Mutating a minibinder against a Flavobacteriaceae split barrel domain

A tyrosine on one of the target's strands lay at the heart of this site, with valines on one side and lysines on the other. The target was a general stress protein with an FMN-binding split barrel domain, from Flavobacteriaceae, and the binder was a 76-residue miniprotein. All structures and binding effects here were computed, not measured, and may be mistaken.

Target sequence: MNTPDIPKKGLKEIAKEVMTQAENAALITVDSAGIAHVRAMDPFAPEVDLTVWMGTNPKSLKVSQIQKNSAVSLYYFNKESASYVTLQGVASIINAKDKKERYWKKEWKGFYKNKTTDYILIKFVPYKAVIISEKYKILGDSVTWEAPKLKL

Starting binder: VLVFFDDEEDKELAKEMLSYAEEVLKTGSKKARKKLARLARKEFGFSDALIDVFSDMSNKELYKAVTPIYNDIMSS

A model of the two together, with the target as the first chain:
């Protein structure tokens, strides 16, 4: 197994860049039976600590799943740089009015007709990241193909 | 750059973290909550944002949030 040459602080910055350049993220939630559910999300840009905010419908299955099991994953893929980031973390459901005003995209007005009742936030805070990037020459182990991991 | 959890050191710290979460669940110990937060921040390097999320959780929610993290680390 090879130890990567790139410093830890460089990996977080690269992960943030990959996440920022991706169009979508896959959000993975787990139901009470242990089955993974996956859907595409349109997240806000990651914060410097890789916290990610996302908007959704409070009646959706993903919201009830997160409320019962906060263990959540996010997956970002950027085709142009042949890069991906997988994040493991803790998700919270946030209904605070000031947060919903801060984390809002104008083009969503047609989807969330009543922001008070039809719109809620997911706050995702990672503790671990896994990154591969051909652009930044961050590659998997040559024998096991295991991707590099970053503690957050 | 490849960063691994140090398998043995991280596994021992994960056991300690889960132990504090169990104590919080069973007794509501504020001391155990402080020890958990300190361990998470200082030894695992968890972000202030994650520590804040933990501090906002009920005792039951905290145990349920820590358990998958523990399992993930132990499976590394």

That tyrosine was the target's Tyr127, and the binder's Phe46, Leu50, Ile69 and Asp72 initially gathered around it. Each round mutated the best binder so far, called the reference, and was judged against it.

Round 1 made p.Val3Glu and p.Ser76Gln, which together were computed to be favorable. In the binder's N-terminal loop, Val3 had rested against the target's Lys8, whereas Glu3 formed a backbone-to-backbone hydrogen bond with the target's Lys151. At the other end, Ser76 had made no lasting contact, but the longer Gln76 hydrogen-bonded to the target's Lys128. Acidic and polar side chains plausibly suited this lysine-rich edge, though the credit could not be divided. Both mutations entered the reference.

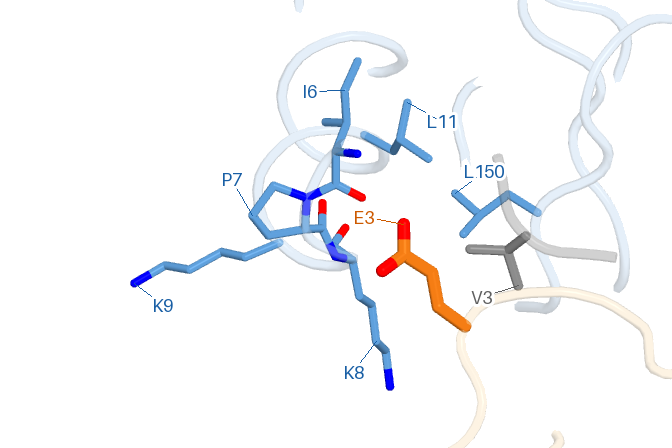
p.Val3Glu near target Lys8, Leu11 and Leu150, with the old binder overlaid on the new pose (old side chain gray, new orange, target residues blue). Dashes in these pictures mark polar contacts in a single prediction; the text goes by what most predictions agree on, which may be fewer bonds.

Round 2 tried p.Phe5Ile with p.Ala49Pro, and the pair was predicted to be very damaging. The ring of the binder's Phe5 had lain against the target's Lys128, Lys149, Leu150 and Lys151, while Ile5 found no stable contact. Pro49, in binder helix 3, still met the target's Val125 as alanine had. Losing the ring was a likely cause, although proline could also have strained the helix.

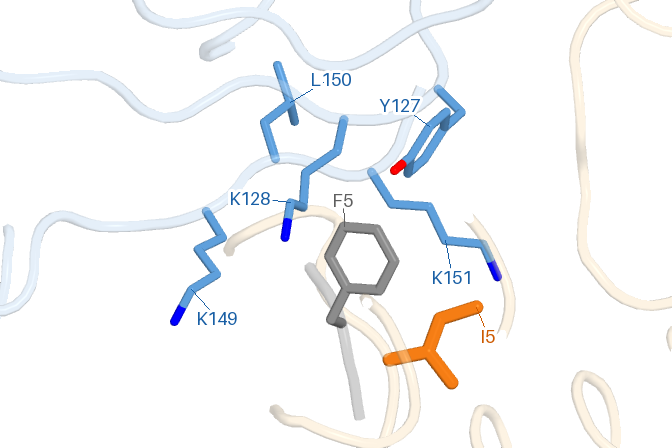
p.Phe5Ile beside target Tyr127, Lys128 and Lys149 to Lys151.

In round 3, p.Phe5Thr and p.Gln76Arg were expected to hurt badly. The small Thr5 only grazed the target's Lys151. Arg76 replaced a hydrogen bond to the target's Lys128 with a nearby positive charge, and the binder's Asp72 lost its hold on the target's Tyr127. Both lost packing and charge repulsion could have contributed.

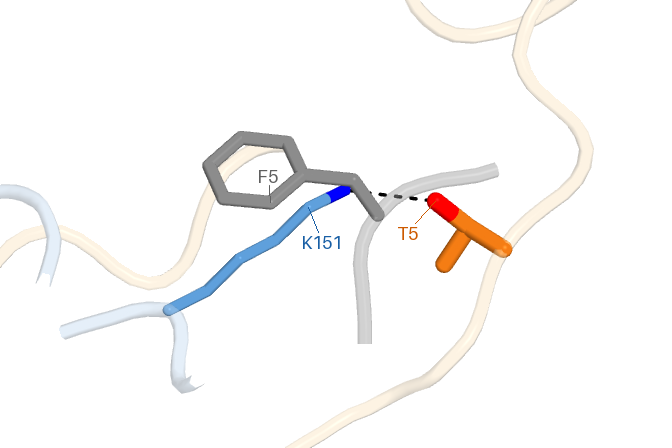
p.Phe5Thr near target Lys151, with the old binder overlaid on the new pose.

Round 4 brought p.Val1Gln and p.Glu3Asp, which were predicted to be tolerated, with little change either way. Binder position 1 stayed off the target. Asp3 kept the charge and the backbone bond to the target's Lys151 and leaned on its Leu150, so a shorter acid apparently served too. The binder's Gln76 lost its bond to the target's Lys128 without an evident net cost. The reference stayed as it was.

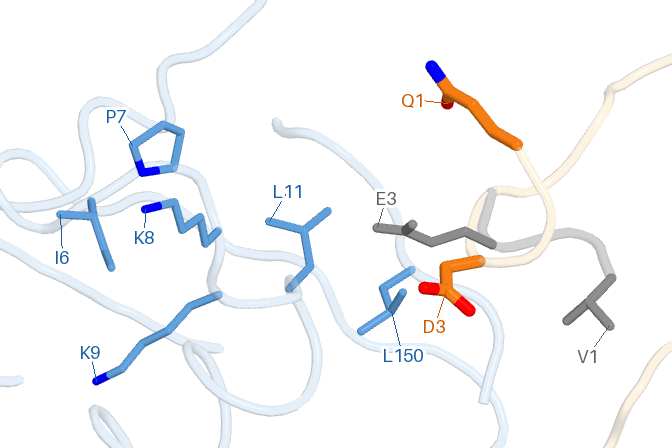
p.Glu3Asp and p.Val1Gln, with target Ile6 to Lys9, Leu11 and Leu150.

For round 5, p.Glu3Gln plus p.Asp72Ala was computed to be strongly unfavorable. The variant could not be placed reliably on the target, so its contacts were unknown. Asp72, in binder helix 4, had packed against and hydrogen-bonded to the target's Tyr127 while forming a salt bridge with Lys128. Alanine could supply neither polar interaction, and the pair also removed two negative charges facing a basic surface.

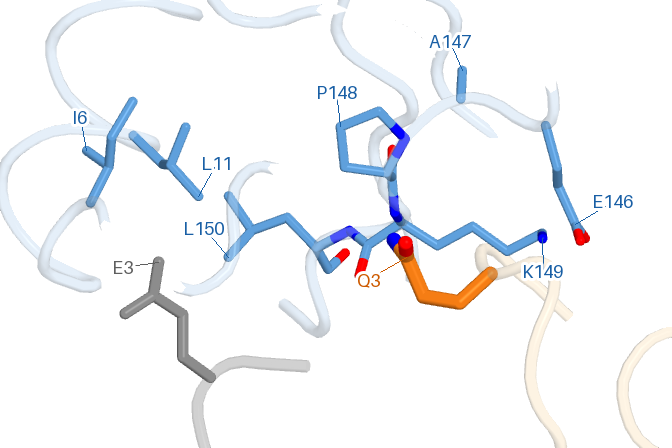
p.Glu3Gln overlaid on the earlier design's pose, near target Leu11 and Glu146 to Leu150.

Round 6 combined p.Glu3Tyr and p.Val53Lys and was expected to hurt considerably. Tyr3 lay against the target's Leu11 and gave up the backbone bond to Lys151. In binder helix 3, Val53 had brushed the target's Val90, Ser92, Lys123 and Val125, whereas Lys53 touched and hydrogen-bonded to Ser92. The binder's Gln76 bond also went. The new contacts seemingly did not repay the losses, and a lysine may have fitted poorly near the target's valines and Lys123.

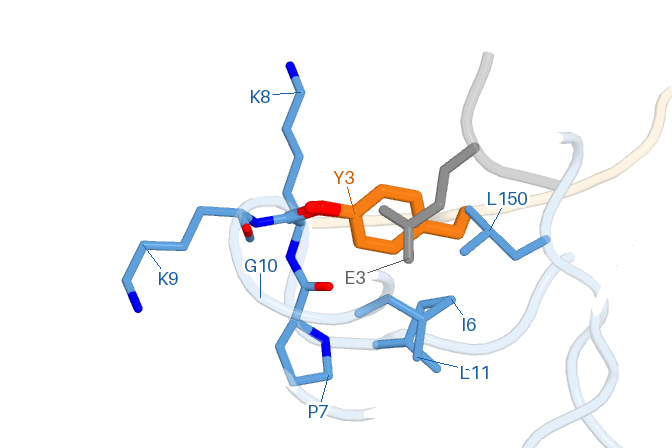
p.Glu3Tyr near target Ile6 to Leu11 and Leu150, with the old binder overlaid on the new pose.

The mutations of round 7, p.Phe4Asn and p.Ser47Ile, were predicted to be severely damaging. No trustworthy complex emerged. In the reference, the binder's Phe4 had covered the target's Pro4 and Leu11, and loop residue Ser47 had made a backbone hydrogen bond with the target's Leu152. Asparagine would be a poor cover for those nonpolar residues, and branched isoleucine might have distorted the loop.

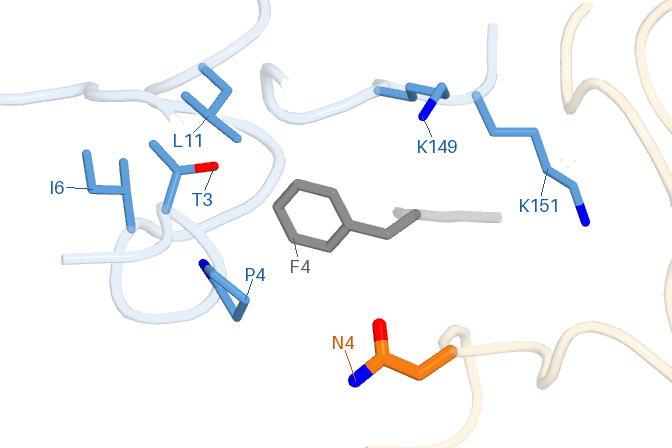
p.Phe4Asn overlaid on the earlier design's pose, near target Pro4, Ile6 and Leu11.

Round 8 tested p.Glu3His with p.Ser47Glu, a combination computed to be markedly unfavorable. His3 touched the target's Lys151 but lacked the backbone bond. Glu47 traded its backbone bond with the target's Leu152 for a salt bridge with Lys12 and contact with Asp49, and the binder's Gln76 let go of the target's Lys128. The new salt bridge was evidently not enough, perhaps because it brought two acids together.

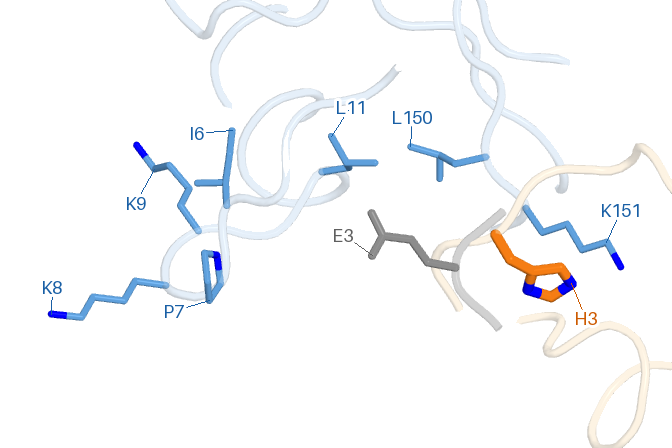
p.Glu3His beside target Lys8, Leu11, Leu150 and Lys151.

In round 9 came p.Phe5Met and p.Asp10Gln, expected to hurt substantially. Met5 held none of the ring's contacts, and Gln10, in binder helix 1, lost the salt bridge that aspartate had made with the target's Lys151. The binder's Asp72 also stopped packing against the target's Tyr127, and its Gln76 bond disappeared. Like isoleucine and threonine, methionine did not reproduce the flat ring's fit against the lysine side chains.

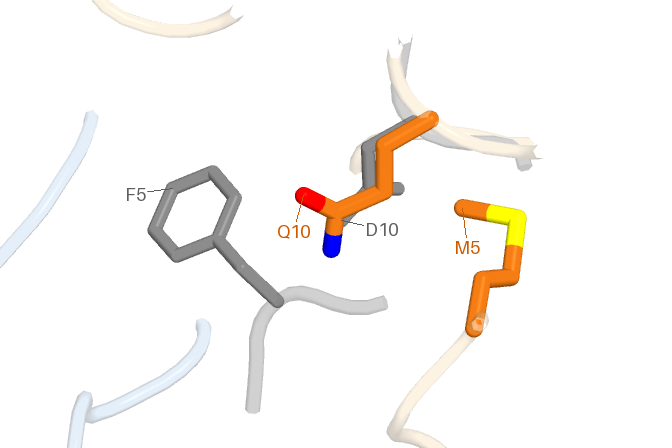
p.Phe5Met and p.Asp10Gln, with the old binder overlaid on the new pose and no target residue near enough to draw.

Round 10 paired p.Phe4His with p.Ser47Ile, and this was predicted to be highly damaging. The binding mode was too uncertain to read. Histidine kept a ring at binder position 4, though a smaller and more polar one for the target's Pro4 and Leu11. Since Ile47 was shared with round 7, it alone might have accounted for both results.

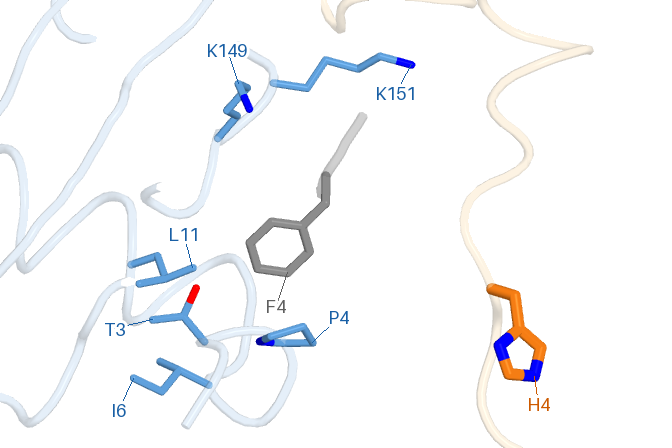
p.Phe4His overlaid on the earlier design's pose, near target Pro4, Ile6 and Leu11.

Round 11 introduced p.Phe4Leu and p.Leu50Arg, computed to be very unfavorable. The model settled on no dependable arrangement. Leu50, in binder helix 3, had sat on the target's Val90 and Val125, where arginine would push a charge into a greasy patch. That seemed the likelier problem, but the loss of the binder's Phe4 ring could not be excluded.

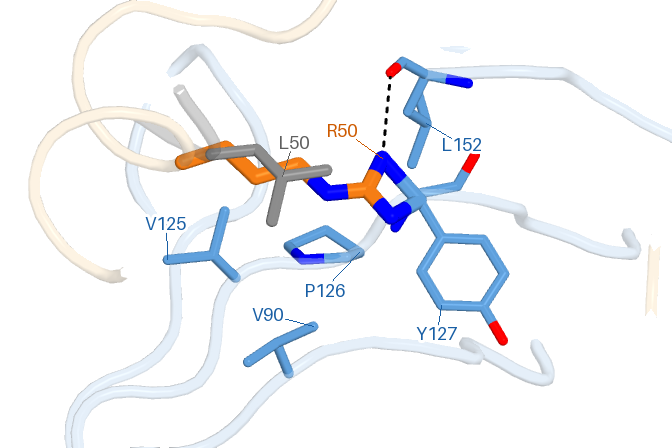
p.Leu50Arg with target Val90, Val125 to Tyr127 and Leu152.

With p.Gly45Arg and p.Leu50Phe, round 12 was expected to hurt greatly. The binder's Arg45 only skimmed the target's Leu152, as glycine had. Phe50 kept the target's Val90 and Val125 and added Pro126 and Tyr127. The binder's Ser47 and Val53 gained contacts too, but its Ala49 left the target's Val125 and its Gln76 bond vanished. The bigger ring may have shifted the helix, or the loop may have needed glycine's flexibility.

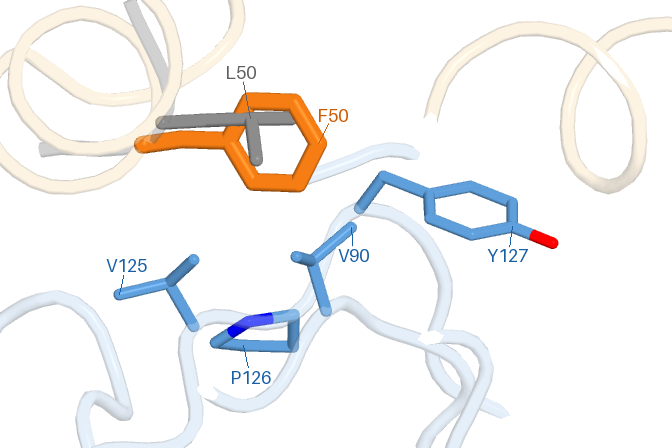
p.Leu50Phe beside target Val90, Val125, Pro126 and Tyr127.

Round 13 made p.Asp10Gln and p.Gly45Leu, which were predicted to be seriously damaging. No credible pose was found. Gln10 removed the charge that had paired with the target's Lys151, and Leu45 again replaced the binder's loop glycine. Both positions had now changed in two poor variants, though never alone.

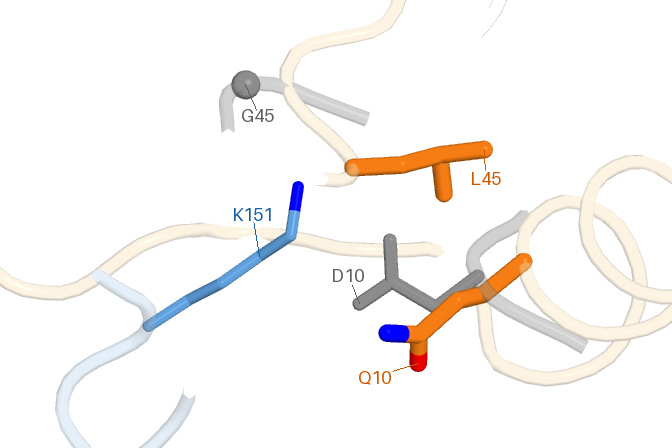
p.Asp10Gln and p.Gly45Leu, with target Lys151.

Round 14 tried p.Ala37Leu and p.Glu61Gln, and together they were predicted to be advantageous. Neither position, in binder helices 2 and 4 respectively, had lasting contact with the target before or after. The binder's Ser47 even lost its backbone bond to the target's Leu152. The contacts did not explain the gain, and better packing within the binder was only a guess. Both mutations joined the reference.

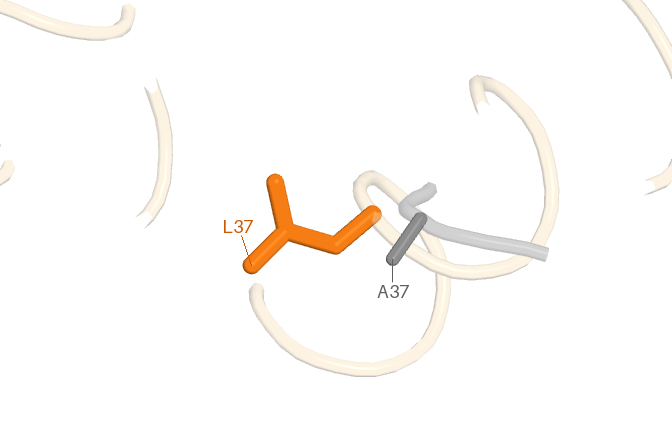
p.Ala37Leu, with no target residue near enough to draw.

In round 15, p.Ile51Val and p.Ala65Met were computed to be unfavorable. Binder position 51, in helix 3, remained away from the target. Ala65, in helix 4, had just reached the target's Ser70, while Met65 pressed against Ser70, Ala71 and Val90. The binder's Leu50 gained the target's Tyr127 as its Ala49 lost Val125, suggesting that the added bulk nudged the helices.

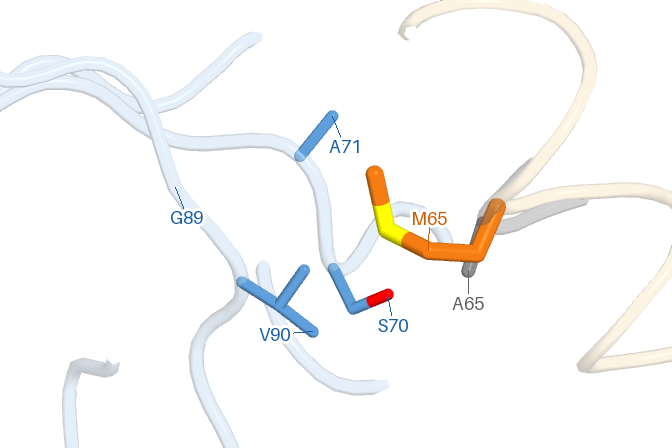
p.Ala65Met beside target Ser70, Ala71, Gly89 and Val90.

Round 16 consisted of p.Phe44Leu and p.Met57Leu, expected to hurt a great deal. Leu44, in binder helix 2, kept the backbone hydrogen bond to the target's Lys151 but lost the ring's packing against it. Loop position 57 stayed in faint contact with the target's Ser70 and Val90. The binder's Phe4 moved from the target's Leu11 to Lys128, and its Phe5 lost Lys128 and Lys149, so Phe44 may have helped position the N-terminal loop.

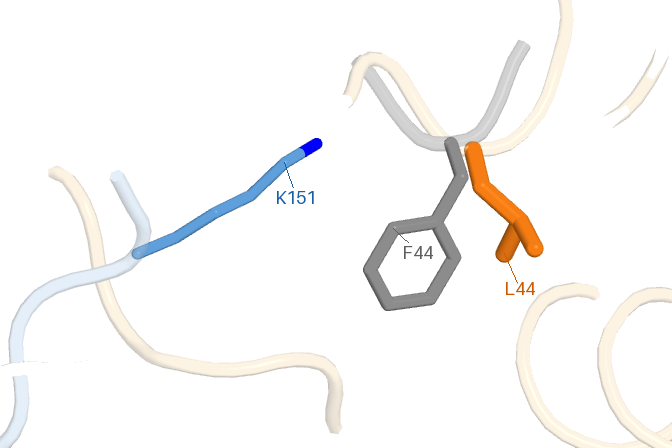
p.Phe44Leu beside target Lys151.

For round 17, p.Leu2Asn with p.Phe4Tyr was computed to be about neutral. The binder's Asn2 gave up only a glancing contact with the target's Ile6, and Tyr4 rested on Leu11 as phenylalanine had. Keeping a large aromatic ring apparently preserved that contact. The reference was not replaced.

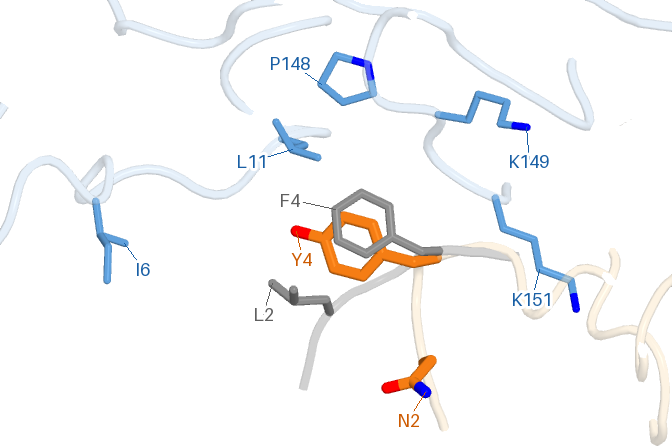
p.Phe4Tyr and p.Leu2Asn, with target Ile6, Leu11, Pro148, Lys149 and Lys151.

Round 18 put p.Phe4Tyr together with p.Ala65Met, which was predicted to be damaging. Tyr4 left the target's Leu11 to the binder's Leu2 and only brushed the target's Lys149 and Lys151. Met65 again lay against the target's Ser70, Ala71 and Val90. Because Tyr4 had been tolerated in round 17 and both Met65 variants lost ground, methionine was the stronger suspect.

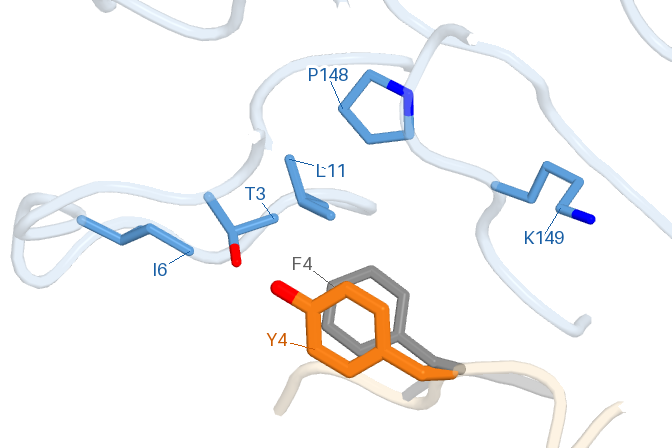
p.Phe4Tyr near target Ile6, Leu11, Pro148 and Lys149.

The best design overall came from round 14 and carried p.Val3Glu, p.Ala37Leu, p.Glu61Gln and p.Ser76Gln. It was computed to be far more favorable than the start, with a confidently modelled interface.

Final binder: VLEFFDDEEDKELAKEMLSYAEEVLKTGSKKARKKLLRLARKEFGFSDALIDVFSDMSNKQLYKAVTPIYNDIMSQ

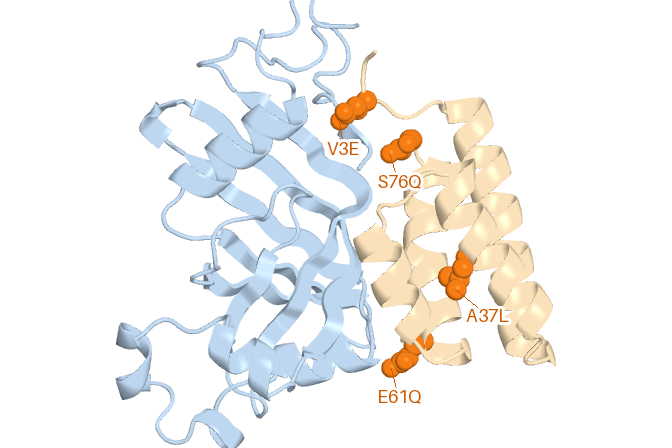
The whole final complex, with the target pale blue, the binder pale orange and the side chains that differ from the start as orange spheres.

Since mutations always came in pairs, advice on any single position remained an inference. Along the target's Lys128 and Lys149 to Lys151, the predictions favored aromatic rings and acids: phenylalanine at binder positions 5 and 44, glutamate or aspartate at 3, aspartate at 10 and 72, and neutral glutamine over arginine at 76. The target's Tyr127 was held by the binder's Phe46, Ile69 and Asp72, and its Leu11 suited a large aromatic at binder position 4. Over the target's Val90 and Val125, they favored modest nonpolar side chains, namely the binder's Ala49, Leu50 and Val53. They argued against positive charge near those valines or the lysines, extra bulk at binder positions 50 and 65, and larger replacements for the binder's Gly45 and Ser47, even where these added contacts.